# Nanobody edits against a copper-binding protein from Alcaligenaceae

Target sequence: MKHSGVKKWAARGAALILATAAAVAAAAPSKPVEGEVRRIDVAAGTITLKHGPIPELELPAITLVYQVRDAGLVADVKPGDKVRFSADRIDGQYTLISITR

Starting nanobody, numbered sequentially along the chain: DVQLVESGGGLVQPGGSLRLSCAYSGSISGIIDMDWYRQAPGKERELVAGIQIDSRTGADSTNYADSVKGRFTISRDSAKNTVYLQMNSLKPEDTAVYYCNALRLSGNVVTDYWGQGTQVTVSS

The predicted pose of the binder on its target:
């Protein structure tokens, strides 16, 4: 009796964790790309980035407005900064995922 | 298309002043930023000063590179479609070609427009 109860719970928990980890890895944002910060609009929650092609997003070399869902991501960047960033398309919107100087 | 024409560059002694002008024309609705950049020989182009225009209110916000704060002032006169860069207390390190830049938003795509540049030389 002790073996069947513990086995059921452990097996379900482990399988869910592994499946979740695999799904996250498969849905990763773009690889980091080089860009230049052209504008930050705090009130609108956006950042404008000039960058080369991002094939994962089907973008050519372009300057594009990105949504910023975490204002902390852009707290230390300003217009004119050369950066590396990653982005994703979330709910139909180009969205900043990470950015570093 | 947006056309940008810089003027006001020249040769000046250290400690002197110059005022650069950038006249803009064409399809100017949708401009969200007007900036001054500079490029010294052998260096990358760098932002000097910028005006961000709030699309709802038309209010201007300004930013400056640390190296020019307190010496340079960016402004615009929308009636004349002109952006200015007042440069005071000029130093030899300010020697560069100065470029006007405009950012125009259409949808979520931003297009850069650049002037041809104006030379500023600070030398004794």
């Amino acid at each position: 009796m002790k073996h069947s109860g513990v086995k059921k719970w452990a097996a379900r928990g482990a399988a869910l964790i592994l499946a979740t980890a695999a799904a996250v890895a498969a849905a990763a944002p773009s690889k980091p790309v080089e860009g230049e910060v052209r504008r930050i609009d705090v009130a609108a929650g956006t950042i404008t980035l000039k960058h080369g092609p991002i094939p994962e997003l089907e973008l050519p070399a372009i300057t594009l407005v990105y949504q910023v869902r975490d204002a902390g991501l852009v707290a230390d960047v300003k217009p004119g900064d050369k950066v590396r960033f990653s982005a994703d398309r979330i709910d139909g919107q180009y969205t900043l995922i990470s950015i570093t100087r | 298309d947006v056309q940008l024409v810089e003027s006001g560059g020249g040769l000046v002694q250290p400690g002197g002043s110059l005022r650069l002008s950038c006249a803009y024309s064409g399809s100017i609705s949708g401009i969200i930023d007007m900036d001054w950049y500079r490029q010294a020989p052998g260096k990358e182009r760098e932002l000097v000063a910028g005006i961000q225009i709030d699309s709802r209110t038309g209010a201007d916000s300004t930013n400056y590179a640390d190296s020019v704060k307190g010496r340079f002032t960016i402004s615009r006169d929308s009636a004349k479609n002109t952006v200015y860069l007042q440069m005071n207390s000029l130093k030899p390190e300010d020697t560069a070609v100065y470029y006007c830049n405009a950012l125009r938003l259409s949808g979520n795509v931003v297009t850069d427009y650049w002037g041809q540049g104006t030379q500023v030389t600070v030398s004794s």

All structures and effects here are computed, not measured, with each effect drawn from a comparison of predicted interfaces.

## Asn108Met

Binder Asn108, in CDR3, makes a backbone-to-backbone hydrogen bond with target Val65. The bottom line on Asn108Met is that predicted binding is essentially unaffected, so the starting design remains the parent, the best design so far.

Methionine keeps the bond and reaches target Tyr94, while binder Gln52 gains a hydrogen bond to the target's Ile40 backbone. These additions bring no clear benefit.

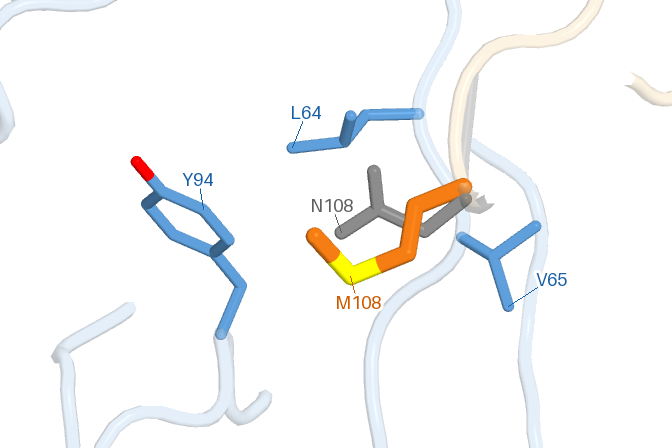
Asn108Met beside target Leu64, Val65 and Tyr94, with the old side chain gray, the new one orange and target residues blue. In every panel, a dashed line is a polar contact in that particular model; a bond that most other predictions lack is treated as absent in the text.

## Arg56Lys + Asn108Ile

Binder Arg56, in CDR2, has no steady target contact, and Asn108 offers only its backbone bond. Against the target, this mutant is predicted to outperform the parent, and both edits carry forward.

Lys56 also stays clear of the target. Ile108 keeps the bond and rests against target Leu64 and Tyr94. That hydrophobic packing is a plausible cause, though neither edit is tested alone.

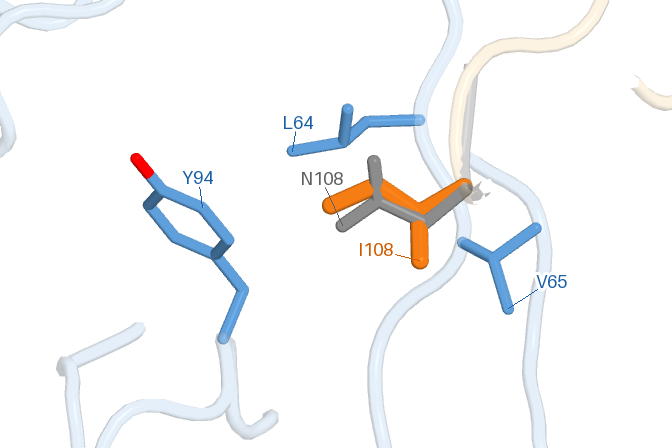
Asn108Ile with target Leu64, Val65 and Tyr94.

## Ser55Val

Binder Ser55, in CDR2, makes no lasting contact with the target. Ser55Val comes out equivalent to the parent in the prediction and is not kept. Valine only grazes target Arg39, probably burying too little surface to matter.

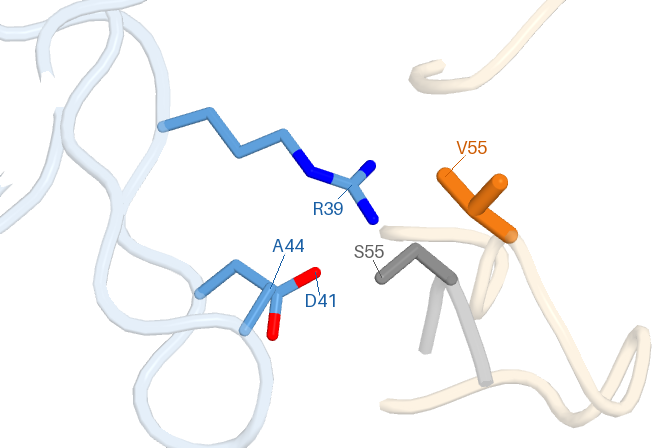
Ser55Val with target Arg39, Asp41 and Ala44.

## Gly30Ser

Binder Gly30, in CDR1, has no stable contact with the target. The Gly30Ser mutant is predicted to bind more strongly than the parent and takes its place.

Serine makes no steady contact either, but binder Gln52 gains the hydrogen bond to the target's Ile40 backbone. That bond also appears with Asn108Met without a gain, so the contacts do not fully explain the result. Replacing a flexible glycine may steady the loop.

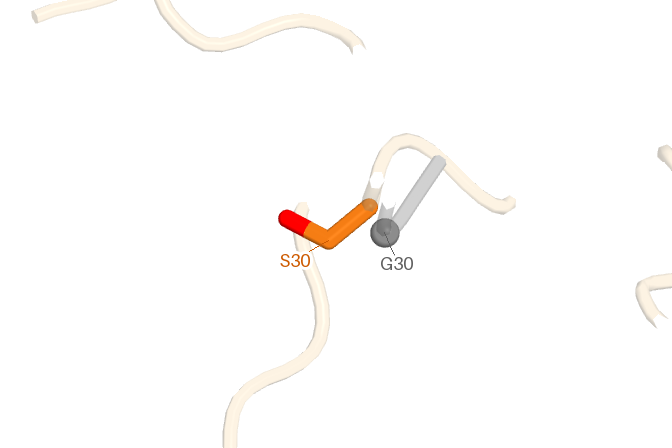
Gly30Ser, with no target residue near enough to draw.

## Ile108Glu

Binder Ile108 lies against target Leu64 and Tyr94 and bonds to the Val65 backbone. As far as predicted binding goes, Ile108Glu is detrimental, and isoleucine stays.

The backbone bond survives, but the side-chain packing disappears. A carboxylate is costly to strip of water and probably finds no compensation on this hydrophobic patch.

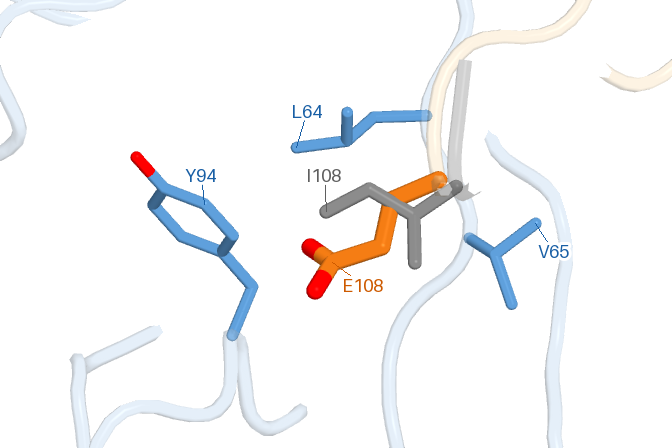
Ile108Glu with target Leu64, Val65 and Tyr94.

## Gln52Ile

Binder Gln52, in CDR2, leans on target Arg39 and hydrogen-bonds to the Ile40 backbone. The verdict on Gln52Ile is much poorer predicted binding, and it is dropped.

Isoleucine still meets Arg39 but has no polar group to offer Ile40. Packing alone appears unable to replace the glutamine amide.

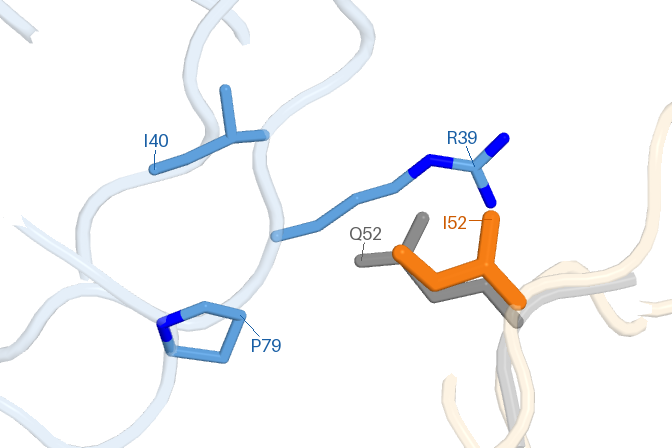
Gln52Ile with target Arg39, Ile40 and Pro79.

## Ile108Pro

Binder Ile108 supplies both the backbone link to target Val65 and packing with Leu64 and Tyr94. The proline mutant performs worse than the parent in the model and is set aside.

Pro108 retains the Val65 bond and the Leu64 contact but misses Tyr94. Its ring also restricts the backbone, which may suit pairing with a target strand poorly.

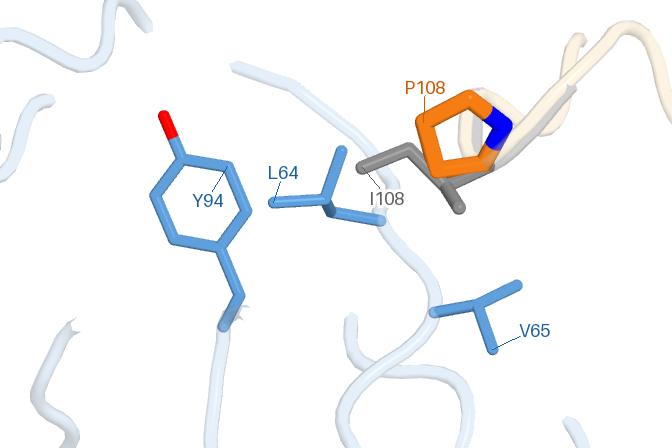
Ile108Pro with target Leu64, Val65 and Tyr94.

## Asp112Phe

Binder Asp112, in CDR3, forms a salt bridge with target Arg38. Compared with the parent, Asp112Phe is predicted to be far worse, so aspartate stays.

The mutant cannot be placed on the target with confidence, leaving its contacts unknown. Removing the charge partner of Arg38 and adding a bulky ring probably disrupts an anchor of the interface.

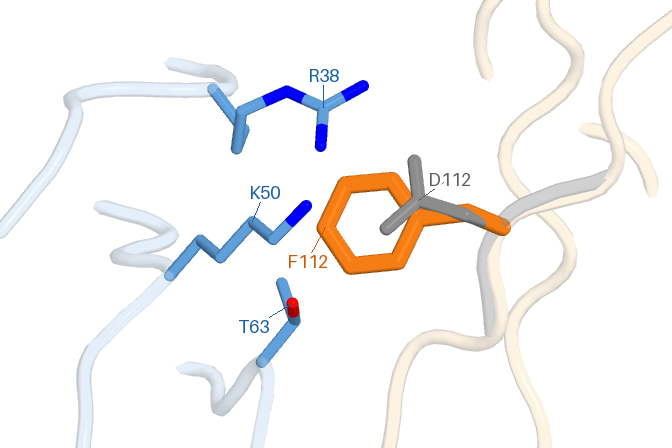
Asp112Phe laid onto the parent's pose, with target Arg38, Lys50 and Thr63.

## Ile32Tyr + Ile108Ala

Binder Ile32, in CDR1, contacts target Arg39 through packing and a backbone hydrogen bond, while Ile108 covers Leu64 and Tyr94. This mutant is expected to bind less strongly than the parent, and neither edit is kept.

Tyr32 preserves the Arg39 contacts and adds a hydrogen bond to target Thr48. Ala108 keeps only the backbone bond to Val65. The lost packing is the likelier cause, but the edits cannot be judged separately.

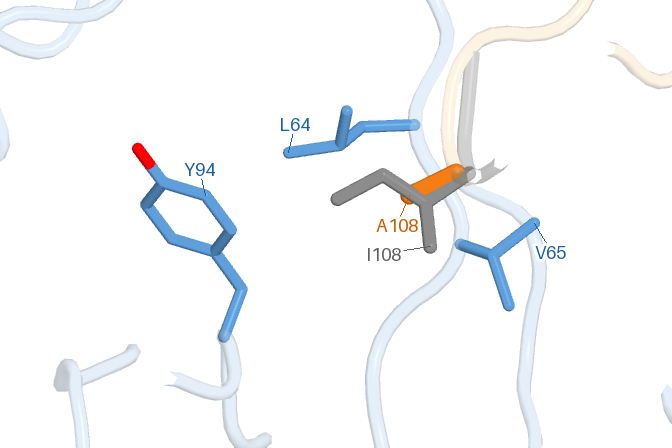
Ile108Ala with target Leu64, Val65 and Tyr94.

## Val109Tyr

Binder Val109, in CDR3, sits against target Ile62. For predicted binding, Val109Tyr is neutral, and the parent stands.

Tyrosine extends the contact to target Leu64. The position seems to have room for a ring without rewarding the extra surface.

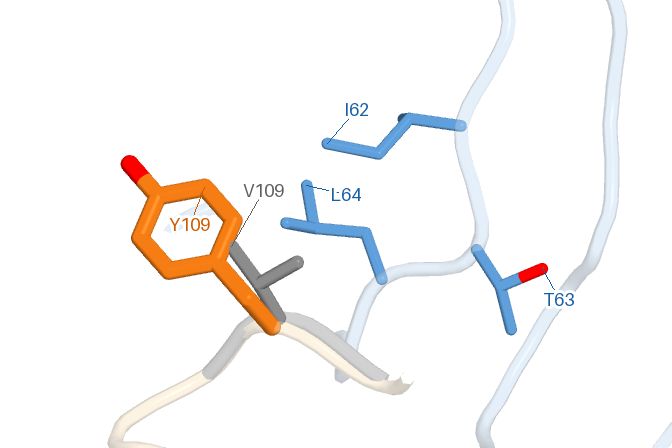
Val109Tyr with target Ile62, Thr63 and Leu64.

## Leu105Asp

Binder Leu105, in CDR3, only brushes target Val65. The net result of Leu105Asp is far poorer predicted binding, and leucine is retained.

Aspartate has no steady target contact. Elsewhere, binder Gln52 loses its bond to target Ile40, and binder Ile108 loses touch with Tyr94. These wider losses suggest that a hydrophobic residue here supports the loop or the overall pose.

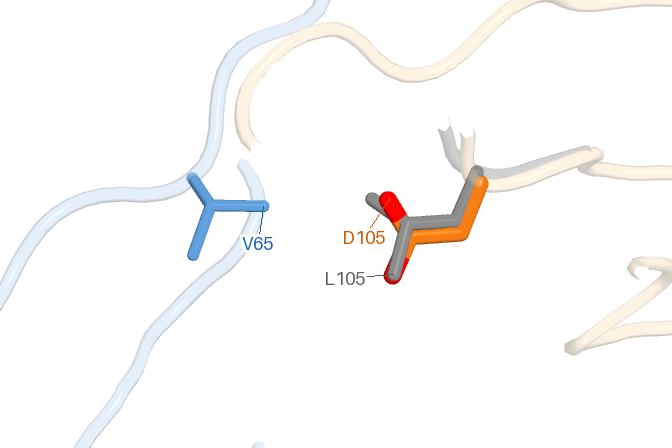
Leu105Asp with target Val65.

## Asp33Gln + Val109Asn

Binder Asp33, in CDR1, forms a salt bridge with target Arg39 in the starting design but only skims Arg38 and Arg39 in the parent. Val109 rests on target Ile62. The mutant is predicted to perform on par with the parent and is not adopted.

Gln33 hydrogen-bonds to the Arg38 backbone and lies along Arg39, and binder Asp35 gains a salt bridge with Arg38. Asn109 makes only glancing contact with target Ile62, Thr63 and Leu64. The polar gains may offset the looser packing, or both edits may matter little.

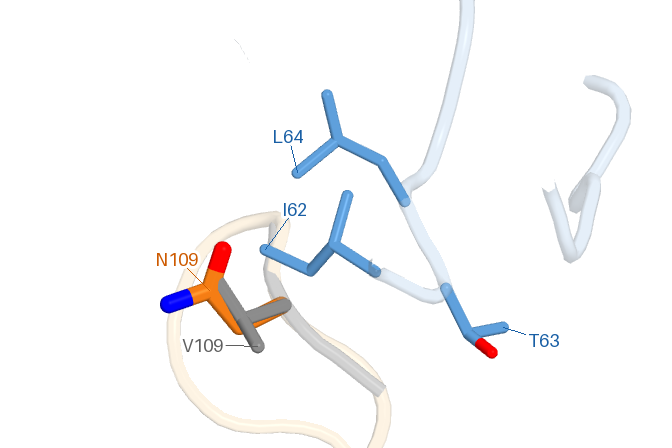
Val109Asn with target Ile62, Thr63 and Leu64.

## Asp33Asn

Binder Asp33 remains in only marginal contact with target Arg38 and Arg39. Asp33Asn comes out better than the parent in the prediction and becomes the new parent.

Asparagine forms a hydrogen bond with Arg39. An acid looks like the natural partner for arginines, but without a steady salt bridge it may not repay the cost of shedding water. The neutral amide probably settles in more easily.

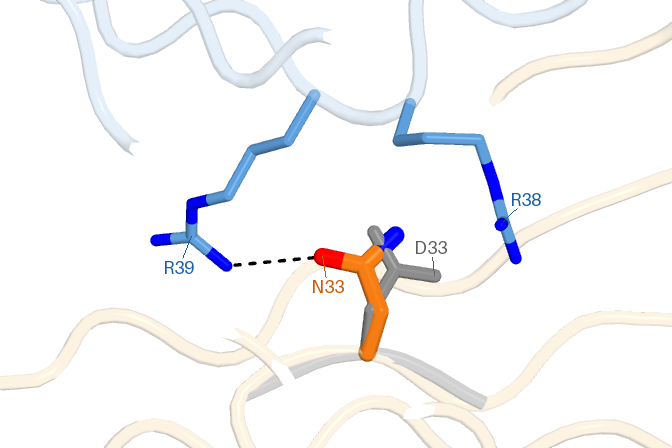
Asp33Asn with target Arg38 and Arg39.

## Leu105Met

Binder Leu105 just reaches target Val65. The Leu105Met mutant is modelled to bind about as strongly as the parent, which is unchanged.

Methionine makes the same light contact. Taken with the aspartate result, this suggests that hydrophobic character matters more here than exact shape.

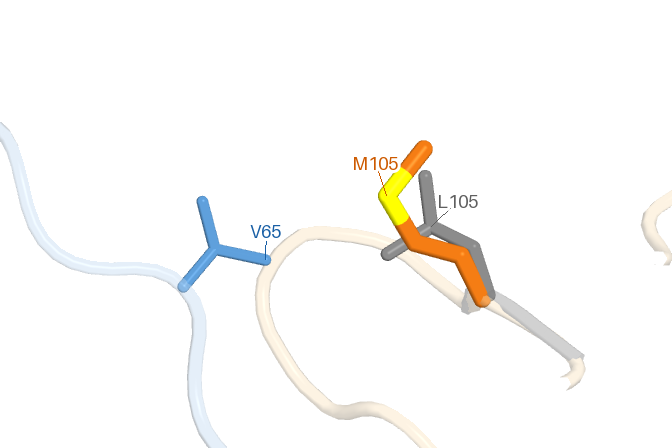
Leu105Met with target Val65.

## Ile108Val

Binder Ile108 spans target Leu64 and Tyr94 while bonding to Val65. In terms of predicted binding, Ile108Val is neutral, and isoleucine remains.

Valine keeps the backbone bond and the Leu64 contact but falls short of Tyr94, which therefore seems dispensable. Proline makes the same contacts yet fares worse, pointing to backbone geometry: valine and isoleucine are both beta-branched and favor an extended chain.

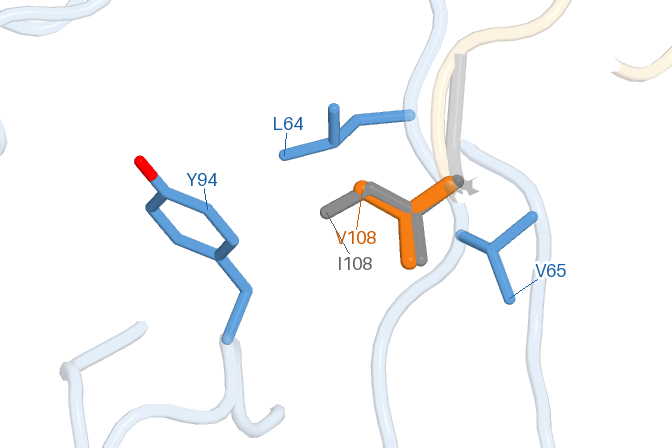
Ile108Val with target Leu64, Val65 and Tyr94.

## Gln52Trp

Binder Gln52 still lies on target Arg39 with its amide bonded to the Ile40 backbone. The bottom line on Gln52Trp is much weaker predicted binding, and glutamine stays.

Tryptophan keeps the Arg39 packing but loses the Ile40 bond, and binder Ile53 loses its backbone bond to Arg39. Binder Ser55 now hydrogen-bonds to target Asp41, and binder Lys56 touches target Ala43. The large ring seems to shift CDR2 into contacts that cannot make up for those lost.

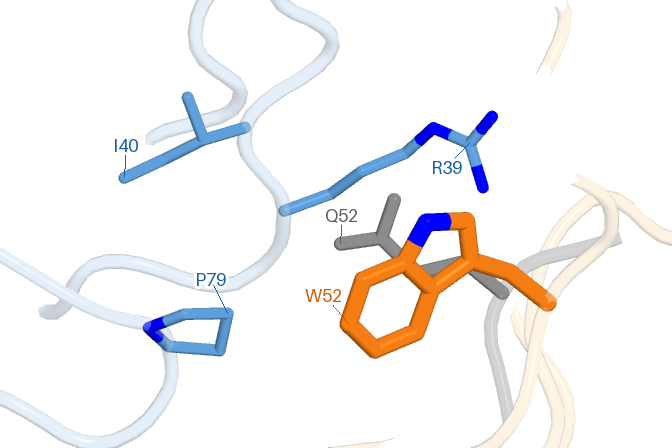
Gln52Trp with target Arg39, Ile40 and Pro79.

## The resulting design

The best design carries Gly30Ser + Asp33Asn + Arg56Lys + Asn108Ile. It is predicted to bind far better than the starting nanobody, with a confidently modelled interface.

Final sequence: DVQLVESGGGLVQPGGSLRLSCAYSGSISSIINMDWYRQAPGKERELVAGIQIDSKTGADSTNYADSVKGRFTISRDSAKNTVYLQMNSLKPEDTAVYYCNALRLSGIVVTDYWGQGTQVTVSS

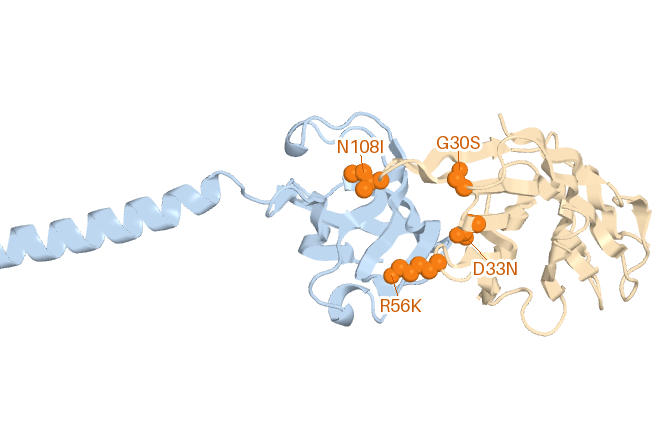
The final complex, with the target pale blue, the binder pale orange and side chains that differ from the start as orange spheres.

## What this target wants

The predictions favor polar partners around target Arg38 and Arg39. Binder Asp112 forms salt bridges with Arg38 and Lys50, while binder Tyr37 and Asn101 hydrogen-bond to Arg38 and Leu103 lies against it. Arg39 is held by binder Asn33 and the backbones of Ile32 and Ile53. The models prefer asparagine to aspartate at 33, and glutamine at 52 to reach the target's Ile40 backbone.

Along the target strand from Ile62 to Val65, the predictions favor backbone pairing through binder positions 108 and 110, with isoleucine or valine at 108 against Leu64. Position 105 suits leucine or methionine, while 109 appears tolerant. Framework contacts, never varied here, complete the site: binder Glu44 pairs with target Lys82, and binder Leu47 covers target Pro79 and Gly80.

The predictions argue most strongly against hydrophobic replacements for binder Gln52, phenylalanine at 112 and aspartate at 105, and they also disfavor glutamate or proline at 108.